The target is a virulence factor domain-containing protein from Chloroflexota, and the sequence used here may be just one domain of it. The site spans helices, strands and a loop, and the binder is a nanobody of 112 residues.

Target sequence: MAEVRILYWKEVPSQVQARDGRNEFSVLLQERFQQGIDSIAMQDGSFGTDQYLDGWQWGDYKKIKGSADDVSKKLAKTIEENYPKNFTQLILKMNKDGTRNPLPGGTDHWIG

Starting binder: EVQLVESGGGLVQAGGSLRLSCVASGILNPNLPSAWYRQPPGNERDWVATIVRSYTFYADSVKGRFTVSRDNAKNTLYLQMNSLEPEDTATYYCWDAGYDIWGQGTLVTVSS

The two are predicted to dock like this:
Amino acid sequence: MAEVRILYWKEVPSQVQARDGRNEFSVLLQERFQQGIDSIAMQDGSFGTDQYLDGWQWGDYKKIKGSADDVSKKLAKTIEENYPKNFTQLILKMNKDGTRNPLPGGTDHWIG
Amino acid sequence: EVQLVESGGGLVQAGGSLRLSCVASGILNPNLPSAWYRQPPGNERDWVATIVRSYTFYADSVKGRFTVSRDNAKNTLYLQMNSLEPEDTATYYCWDAGYDIWGQGTLVTVSS
Repeated sequence: MAEVRILYWKEVPSQVQARDGRNEFSVLLQERFQQGIDSIAMQDGSFGTDQYLDGWQWGDYKKIKGSADDVSKKLAKTIEENYPKNFTQLILKMNKDGTRNPLPGGTDHWIG
Repeated sequence: EVQLVESGGGLVQAGGSLRLSCVASGILNPNLPSAWYRQPPGNERDWVATIVRSYTFYADSVKGRFTVSRDNAKNTLYLQMNSLEPEDTATYYCWDAGYDIWGQGTLVTVSS
């Protein structure tokens, strides 16, 4: 059994980390995630402040059958395939509408 | 296990300069933020500077005097501190989001 967690900036995933015993693997998501995080942070007022750093949080570990290497790669690919291409615009709209949940898990329904 | 080690602190007169280094024992991913913080004696840890991708940000109190940079080939984060003031006296720490770890700190003392 592997344990897997996601590094988020607020609600946006950035990296998947998994472990099984003493092995640990990290998979950075596609560049569009980091670019989107920066864009959202620029427009929600956190970019350029310490609040940008405060937004980086790990989600809880979840147990998944498989090796840490396989589990981390599979979850990262699932996120990359399922997470909306326009997530930046969607989150900014939710921010303006007051419906944004800016915490880990707040957009996990987009992953599947 | 990845570690961060700060160095370059010391005693300097007001108006002087110091260059701090933070060497990581693993790869620092430039798409994730690295930062400098400082803890003045008897006070809480304060944010100083952030570097992520091509962006750099500074606390208002150090803007124009401090420069953060990163040498990806050496896995090293730098803080160039110019025009130092007694209020800059603190233990300086580096931090990296990819590993969510702190260094042990390096003491900077600025005498008037």

Every structure and binding effect described here is computed, not measured. Residues are numbered sequentially along each chain, not by an antibody scheme. Each mutant carries one substitution and is compared with the baseline, the best design up to that point.

Problem. Is N31L, in the binder's CDR1, predicted to be an improvement or a regression over the starting design?

Solution. An improvement. Asparagine only grazes the target's L28 and Q34, whereas leucine packs against L28. A nonpolar side chain probably makes a better partner for that leucine than a polar amide does. N31L joins the baseline.

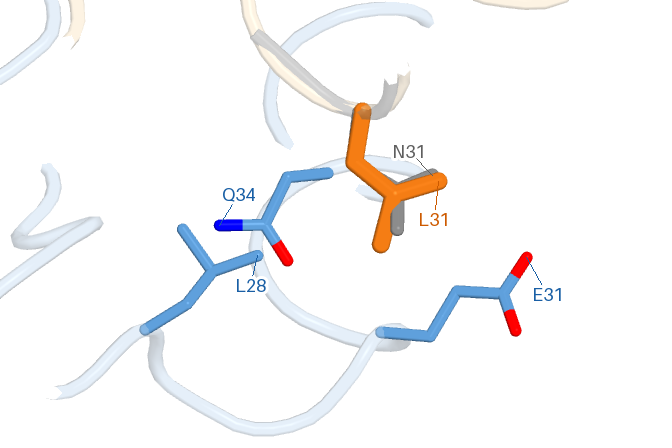
N31L with target residues L28, E31 and Q34; in the close-ups, the old side chain is gray, the new one orange and the target's residues blue. Dashes in these pictures mark polar contacts in a single prediction; some don't hold up in repeat predictions, and the text doesn't count them.

Problem. Were the binder to carry N29L, also in CDR1, how would it be expected to fare?

Solution. Likely far worse than the baseline. Asparagine just brushes the target's L28, and with leucine the complex cannot be modelled reliably. So light a contact does not explain so large a loss. N29 stays.

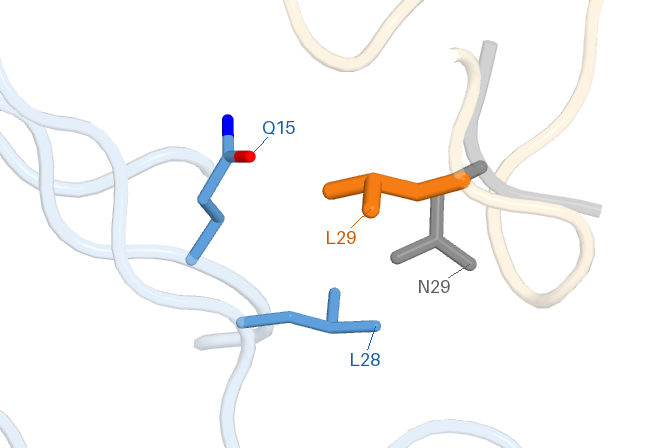
N29L with target residues Q15 and L28.

Problem. Is F57E, in CDR2, expected to increase affinity for the target?

Solution. No; a large decrease is expected. Phenylalanine lies against F47 and G48 in the target's loop, while the glutamate mutant has no dependable binding geometry. A charged carboxylate is probably a poor replacement for a ring on this nonpolar surface. F57 is kept.

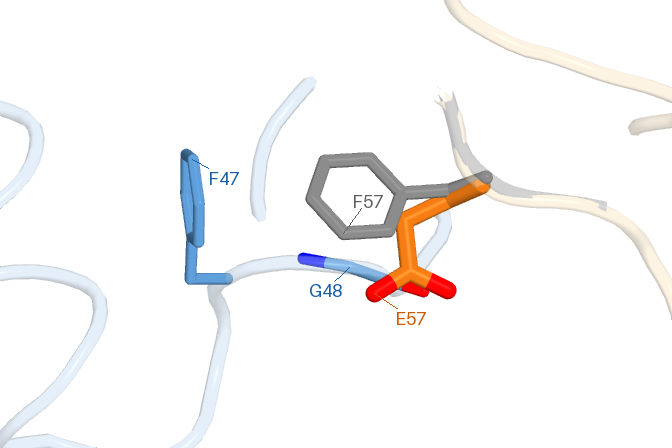
F57E, laid onto the earlier design's pose, with target residues F47 and G48.

Problem. Does F57L make this a better binder in the prediction?

Solution. No, a much worse one. Leucine is still hydrophobic, yet no convincing complex emerges. The target's F47 and G48 seem to need the size or flat face of phenylalanine as well as its nonpolar character. The baseline stands.

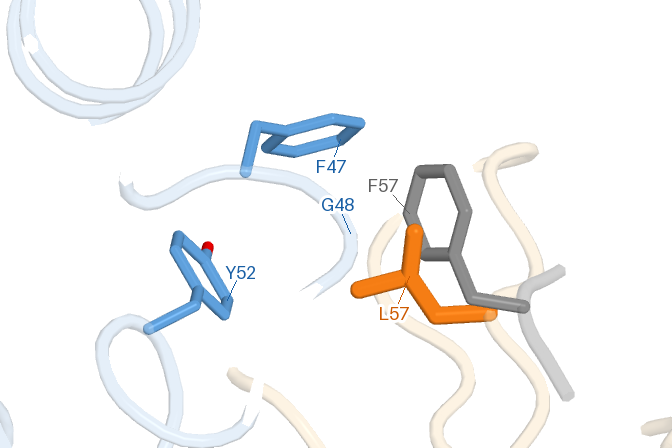
F57L with target residues F47, G48 and Y52.

Problem. Predict the direction in which F57Y shifts affinity.

Solution. Downward; affinity likely drops sharply. Tyrosine keeps the packing on the target's F47 and G48 and also reaches Y52, so the contacts do not account for the drop. The added hydroxyl may be hard to accommodate. The substitution is discarded.

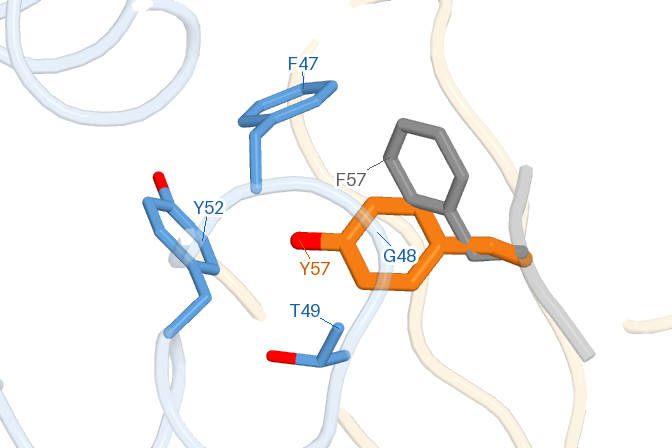
F57Y with target residues F47, G48, T49 and Y52.

Problem. In terms of predicted binding, is D100V, in CDR3, an improvement or a regression?

Solution. A large improvement. Both aspartate and valine pack against the target's W58, but valine does so without bringing a charge to the ring. The neighboring binder residue Y99 also gains a backbone hydrogen bond to W58. Valine favors an extended backbone, which may help that bond to the target's strand form. D100V is carried forward with N31L.

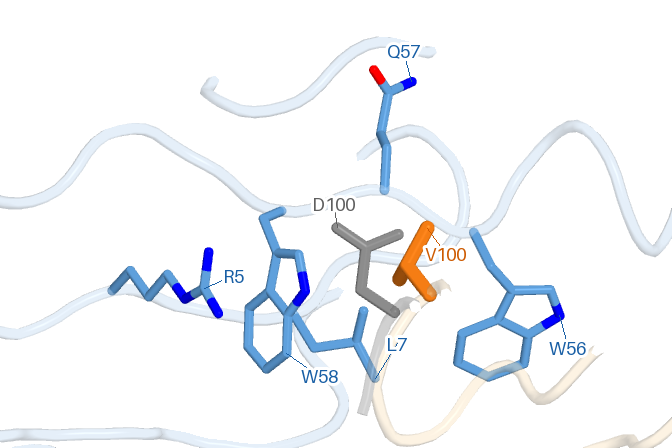
D100V with target residues R5, L7, W56, Q57 and W58.

Problem. How would a binder carrying N29W be expected to fare against the baseline?

Solution. Likely better. Where asparagine hardly reaches the target's L28, tryptophan lies across Q15, S26 and L28. Since leucine does badly here, the gain probably comes from a broad ring covering the strand surface, not from hydrophobicity alone. The baseline now holds N29W, N31L and D100V.

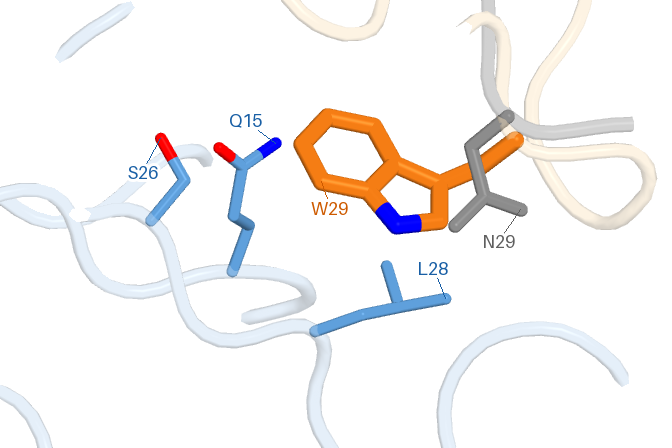
N29W with target residues Q15, S26 and L28.

Problem. Is G98H, in CDR3, expected to raise affinity?

Solution. No; a steep fall is expected. Histidine retains glycine's backbone hydrogen bond to the target's Q15 and adds a further bond to that residue. However, the binder's L31 comes off the target's L28, and Y99 loses its backbone bond to W58. Making room for a side chain seems to cost more than the new bond returns. G98 stays.

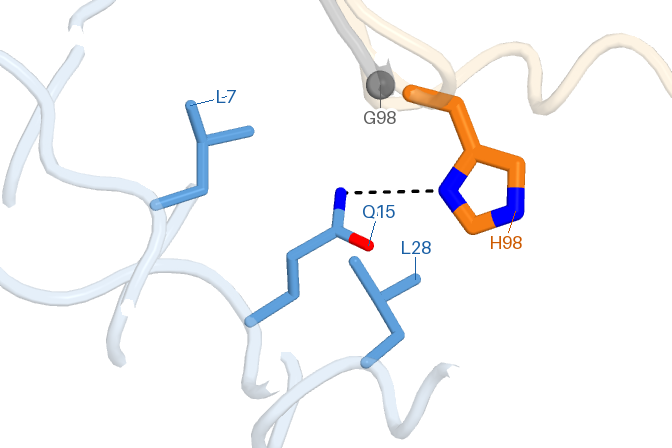
G98H with target residues L7, Q15 and L28.

Problem. On the present baseline, does F57Y give a better predicted binder?

Solution. No, a much worse one again. Tyrosine keeps the target's F47 but loses G48. The binder's V52 and Y55 also lose their packing on F47, and R53 its packing on the target's D38. The hydroxyl may unsettle CDR2 as a whole, and F57 is retained.

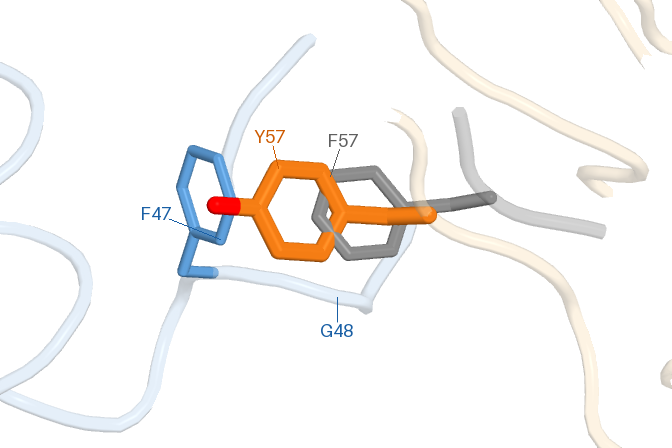
F57Y with target residues F47 and G48.

Problem. Which way is L31Y, in CDR1, predicted to shift affinity?

Solution. Downward; affinity likely drops. In the current baseline, leucine packs against the target's L28, E31 and Q34, while tyrosine holds only Q34. The ring may be too long and rigid to settle beside L28, which asparagine also scarcely engages. L31 remains.

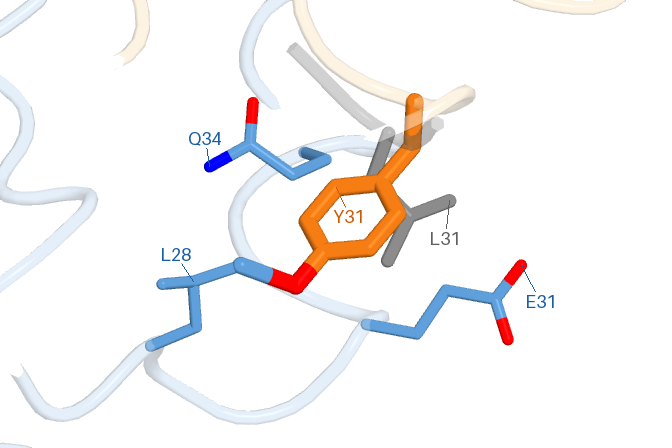
L31Y with target residues L28, E31 and Q34.

Problem. Is the G98N mutant a predicted improvement or regression?

Solution. A regression. Glycine's backbone hydrogen bond to the target's Q15 gives way to glancing contacts with L7, Q15 and W58, and the binder's L32 loses its packing on the target's L28. Even a modest side chain appears to disturb the fit. The baseline is unchanged.

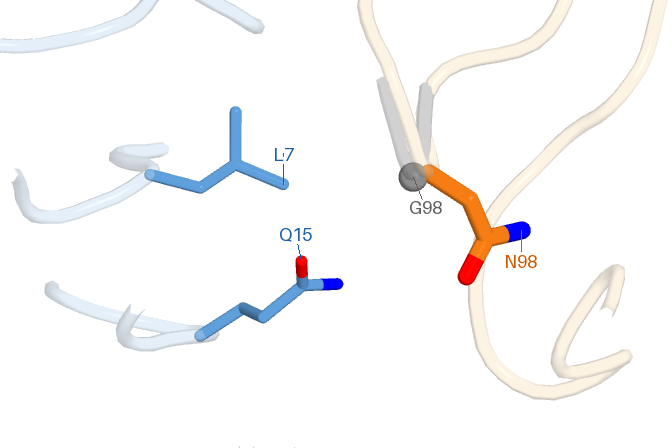
G98N with target residues L7 and Q15.

Problem. With T50F in CDR2, how would the binder be expected to fare?

Solution. Likely on par with the baseline. Threonine is only marginally in contact with the target's L53, whereas phenylalanine packs against G48, Y52 and L53. Meanwhile the binder's L31 loses the target's L28, so gain and loss may cancel. T50F is not adopted.

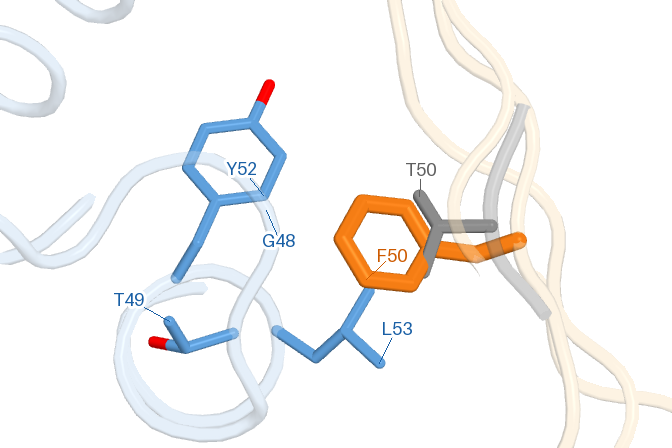
T50F with target residues G48, T49, Y52 and L53.

Problem. Is an increase in affinity expected from F57D?

Solution. No; a large decrease is expected. Phenylalanine's packing on the target's F47 and G48 is given up, and no reliable complex is modelled. Short, charged aspartate presumably cannot cover this patch, in keeping with the other substitutions here. F57 stays.

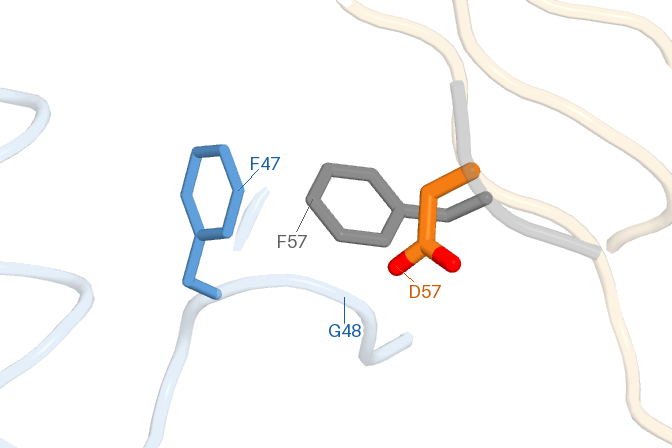
F57D with target residues F47 and G48.

Problem. Does G98R make the nanobody a better binder, as modelled?

Solution. No, a far worse one. Arginine merely skims the target's Q15 and W58, and the backbone hydrogen bonds from binder position 98 to Q15 and from Y99 to W58 both disappear. New packing of framework residue W47 on the target's T49 does not compensate. G98 is kept, and its lack of a side chain seems to be what suits it.

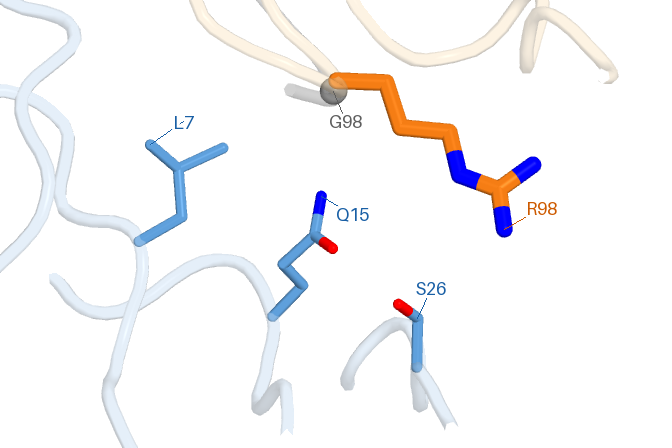
G98R with target residues L7, Q15 and S26.

Problem. Predict the direction in which P33G, in CDR1, moves affinity.

Solution. Downward; affinity likely falls a long way. Proline nestles against the target's Y52, L53 and W56, while the glycine mutant cannot be placed with confidence. Removing the ring probably both empties a hydrophobic contact and loosens the loop. The baseline keeps P33.

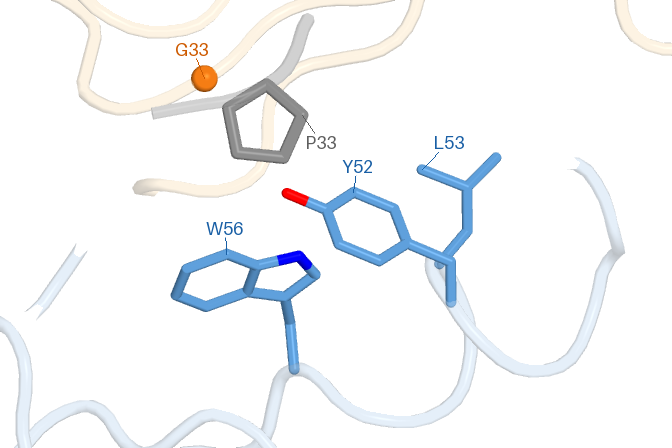
P33G with target residues Y52, L53 and W56.

Problem. For predicted binding, is L32Q, in CDR1, an improvement or a regression?

Solution. A large regression. Leucine packs against the target's L28 and W56. Glutamine keeps only W56, and the binder's L31 loses L28 too. A polar amide seems ill suited to the space between these nonpolar residues, so L32 stays.

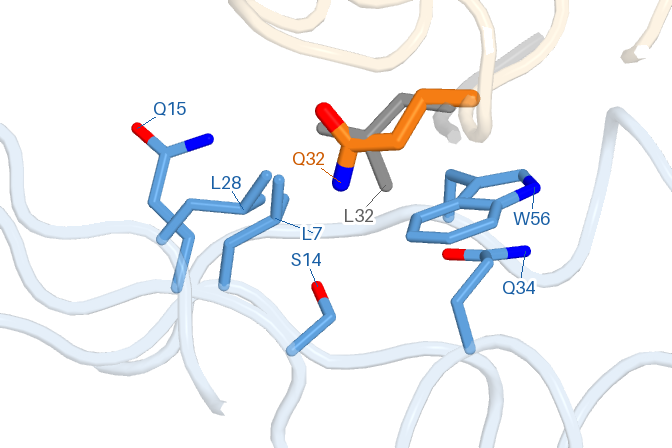
L32Q with target residues L7, S14, Q15, L28, Q34 and W56.

Problem. Were the binder to carry A35V, at the end of CDR1, how would it be expected to fare?

Solution. Likely much worse than the baseline. Alanine packs against the target's L53, and with valine no trustworthy complex is found. The branched side chain may crowd L53 or the binder's own neighboring residues. A35 is retained.

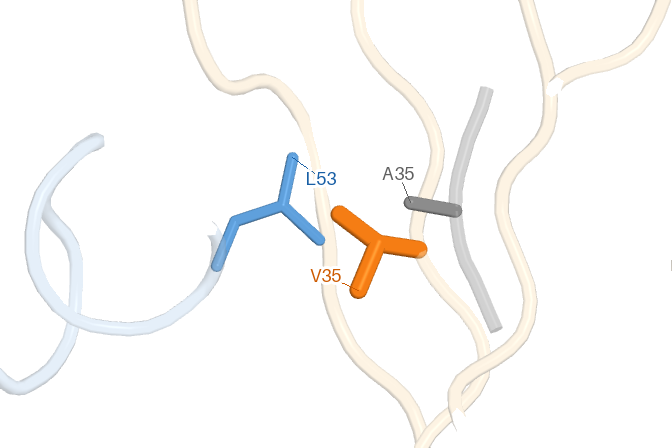
A35V with target residue L53.

The best design overall combines N29W, N31L and D100V. It is predicted to bind far better than the starting design, and its interface is modelled with confidence.

Final binder: EVQLVESGGGLVQAGGSLRLSCVASGILWPLLPSAWYRQPPGNERDWVATIVRSYTFYADSVKGRFTVSRDNAKNTLYLQMNSLEPEDTATYYCWDAGYVIWGQGTLVTVSS

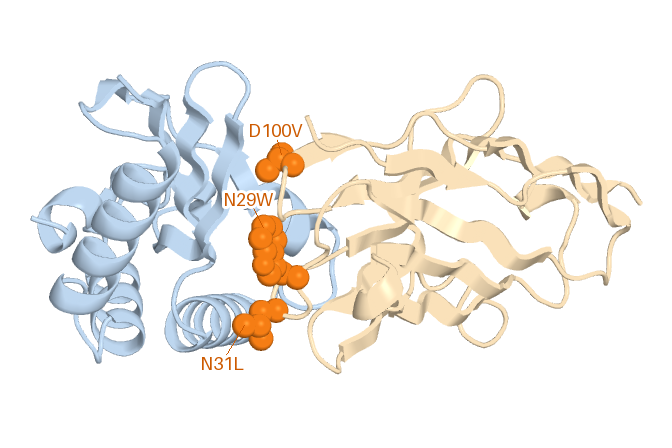
The whole final complex, with the target pale blue, the binder pale orange and the side chains that differ from the start as orange spheres.

The predictions favor close, largely nonpolar packing on this target. Around the target's L28, they favor a broad ring at binder position 29, where tryptophan also covers Q15 and S26, and leucines at 31 and 32. The target's Y52, L53 and W56 are best met by proline at 33, with small alanine at 35 against L53. The binder's Y37, W47, W95 and A97 add packing in this region, though none is varied here.

At the target's F47 and G48, phenylalanine at binder position 57 beats every alternative tried. The binder's V52 and Y55 also pack on F47, and R53 forms a salt bridge with the target's D38, though these too are untested. In CDR3, the predictions favor glycine at 98 and uncharged valine at 100 against the target's W58, with backbone hydrogen bonds from G98 to Q15 and from Y99 to W58.

They disfavor a side chain at binder position 98, an acid at 57 or 100, a polar amide at 31 or 32, extra bulk at 31 or 35, and the loss of proline at 33. Hydrophobicity without the matching shape is not enough, as leucine at 29 and 57 suggests, and added contacts, such as those of phenylalanine at 50, may bring no predicted gain when others are lost.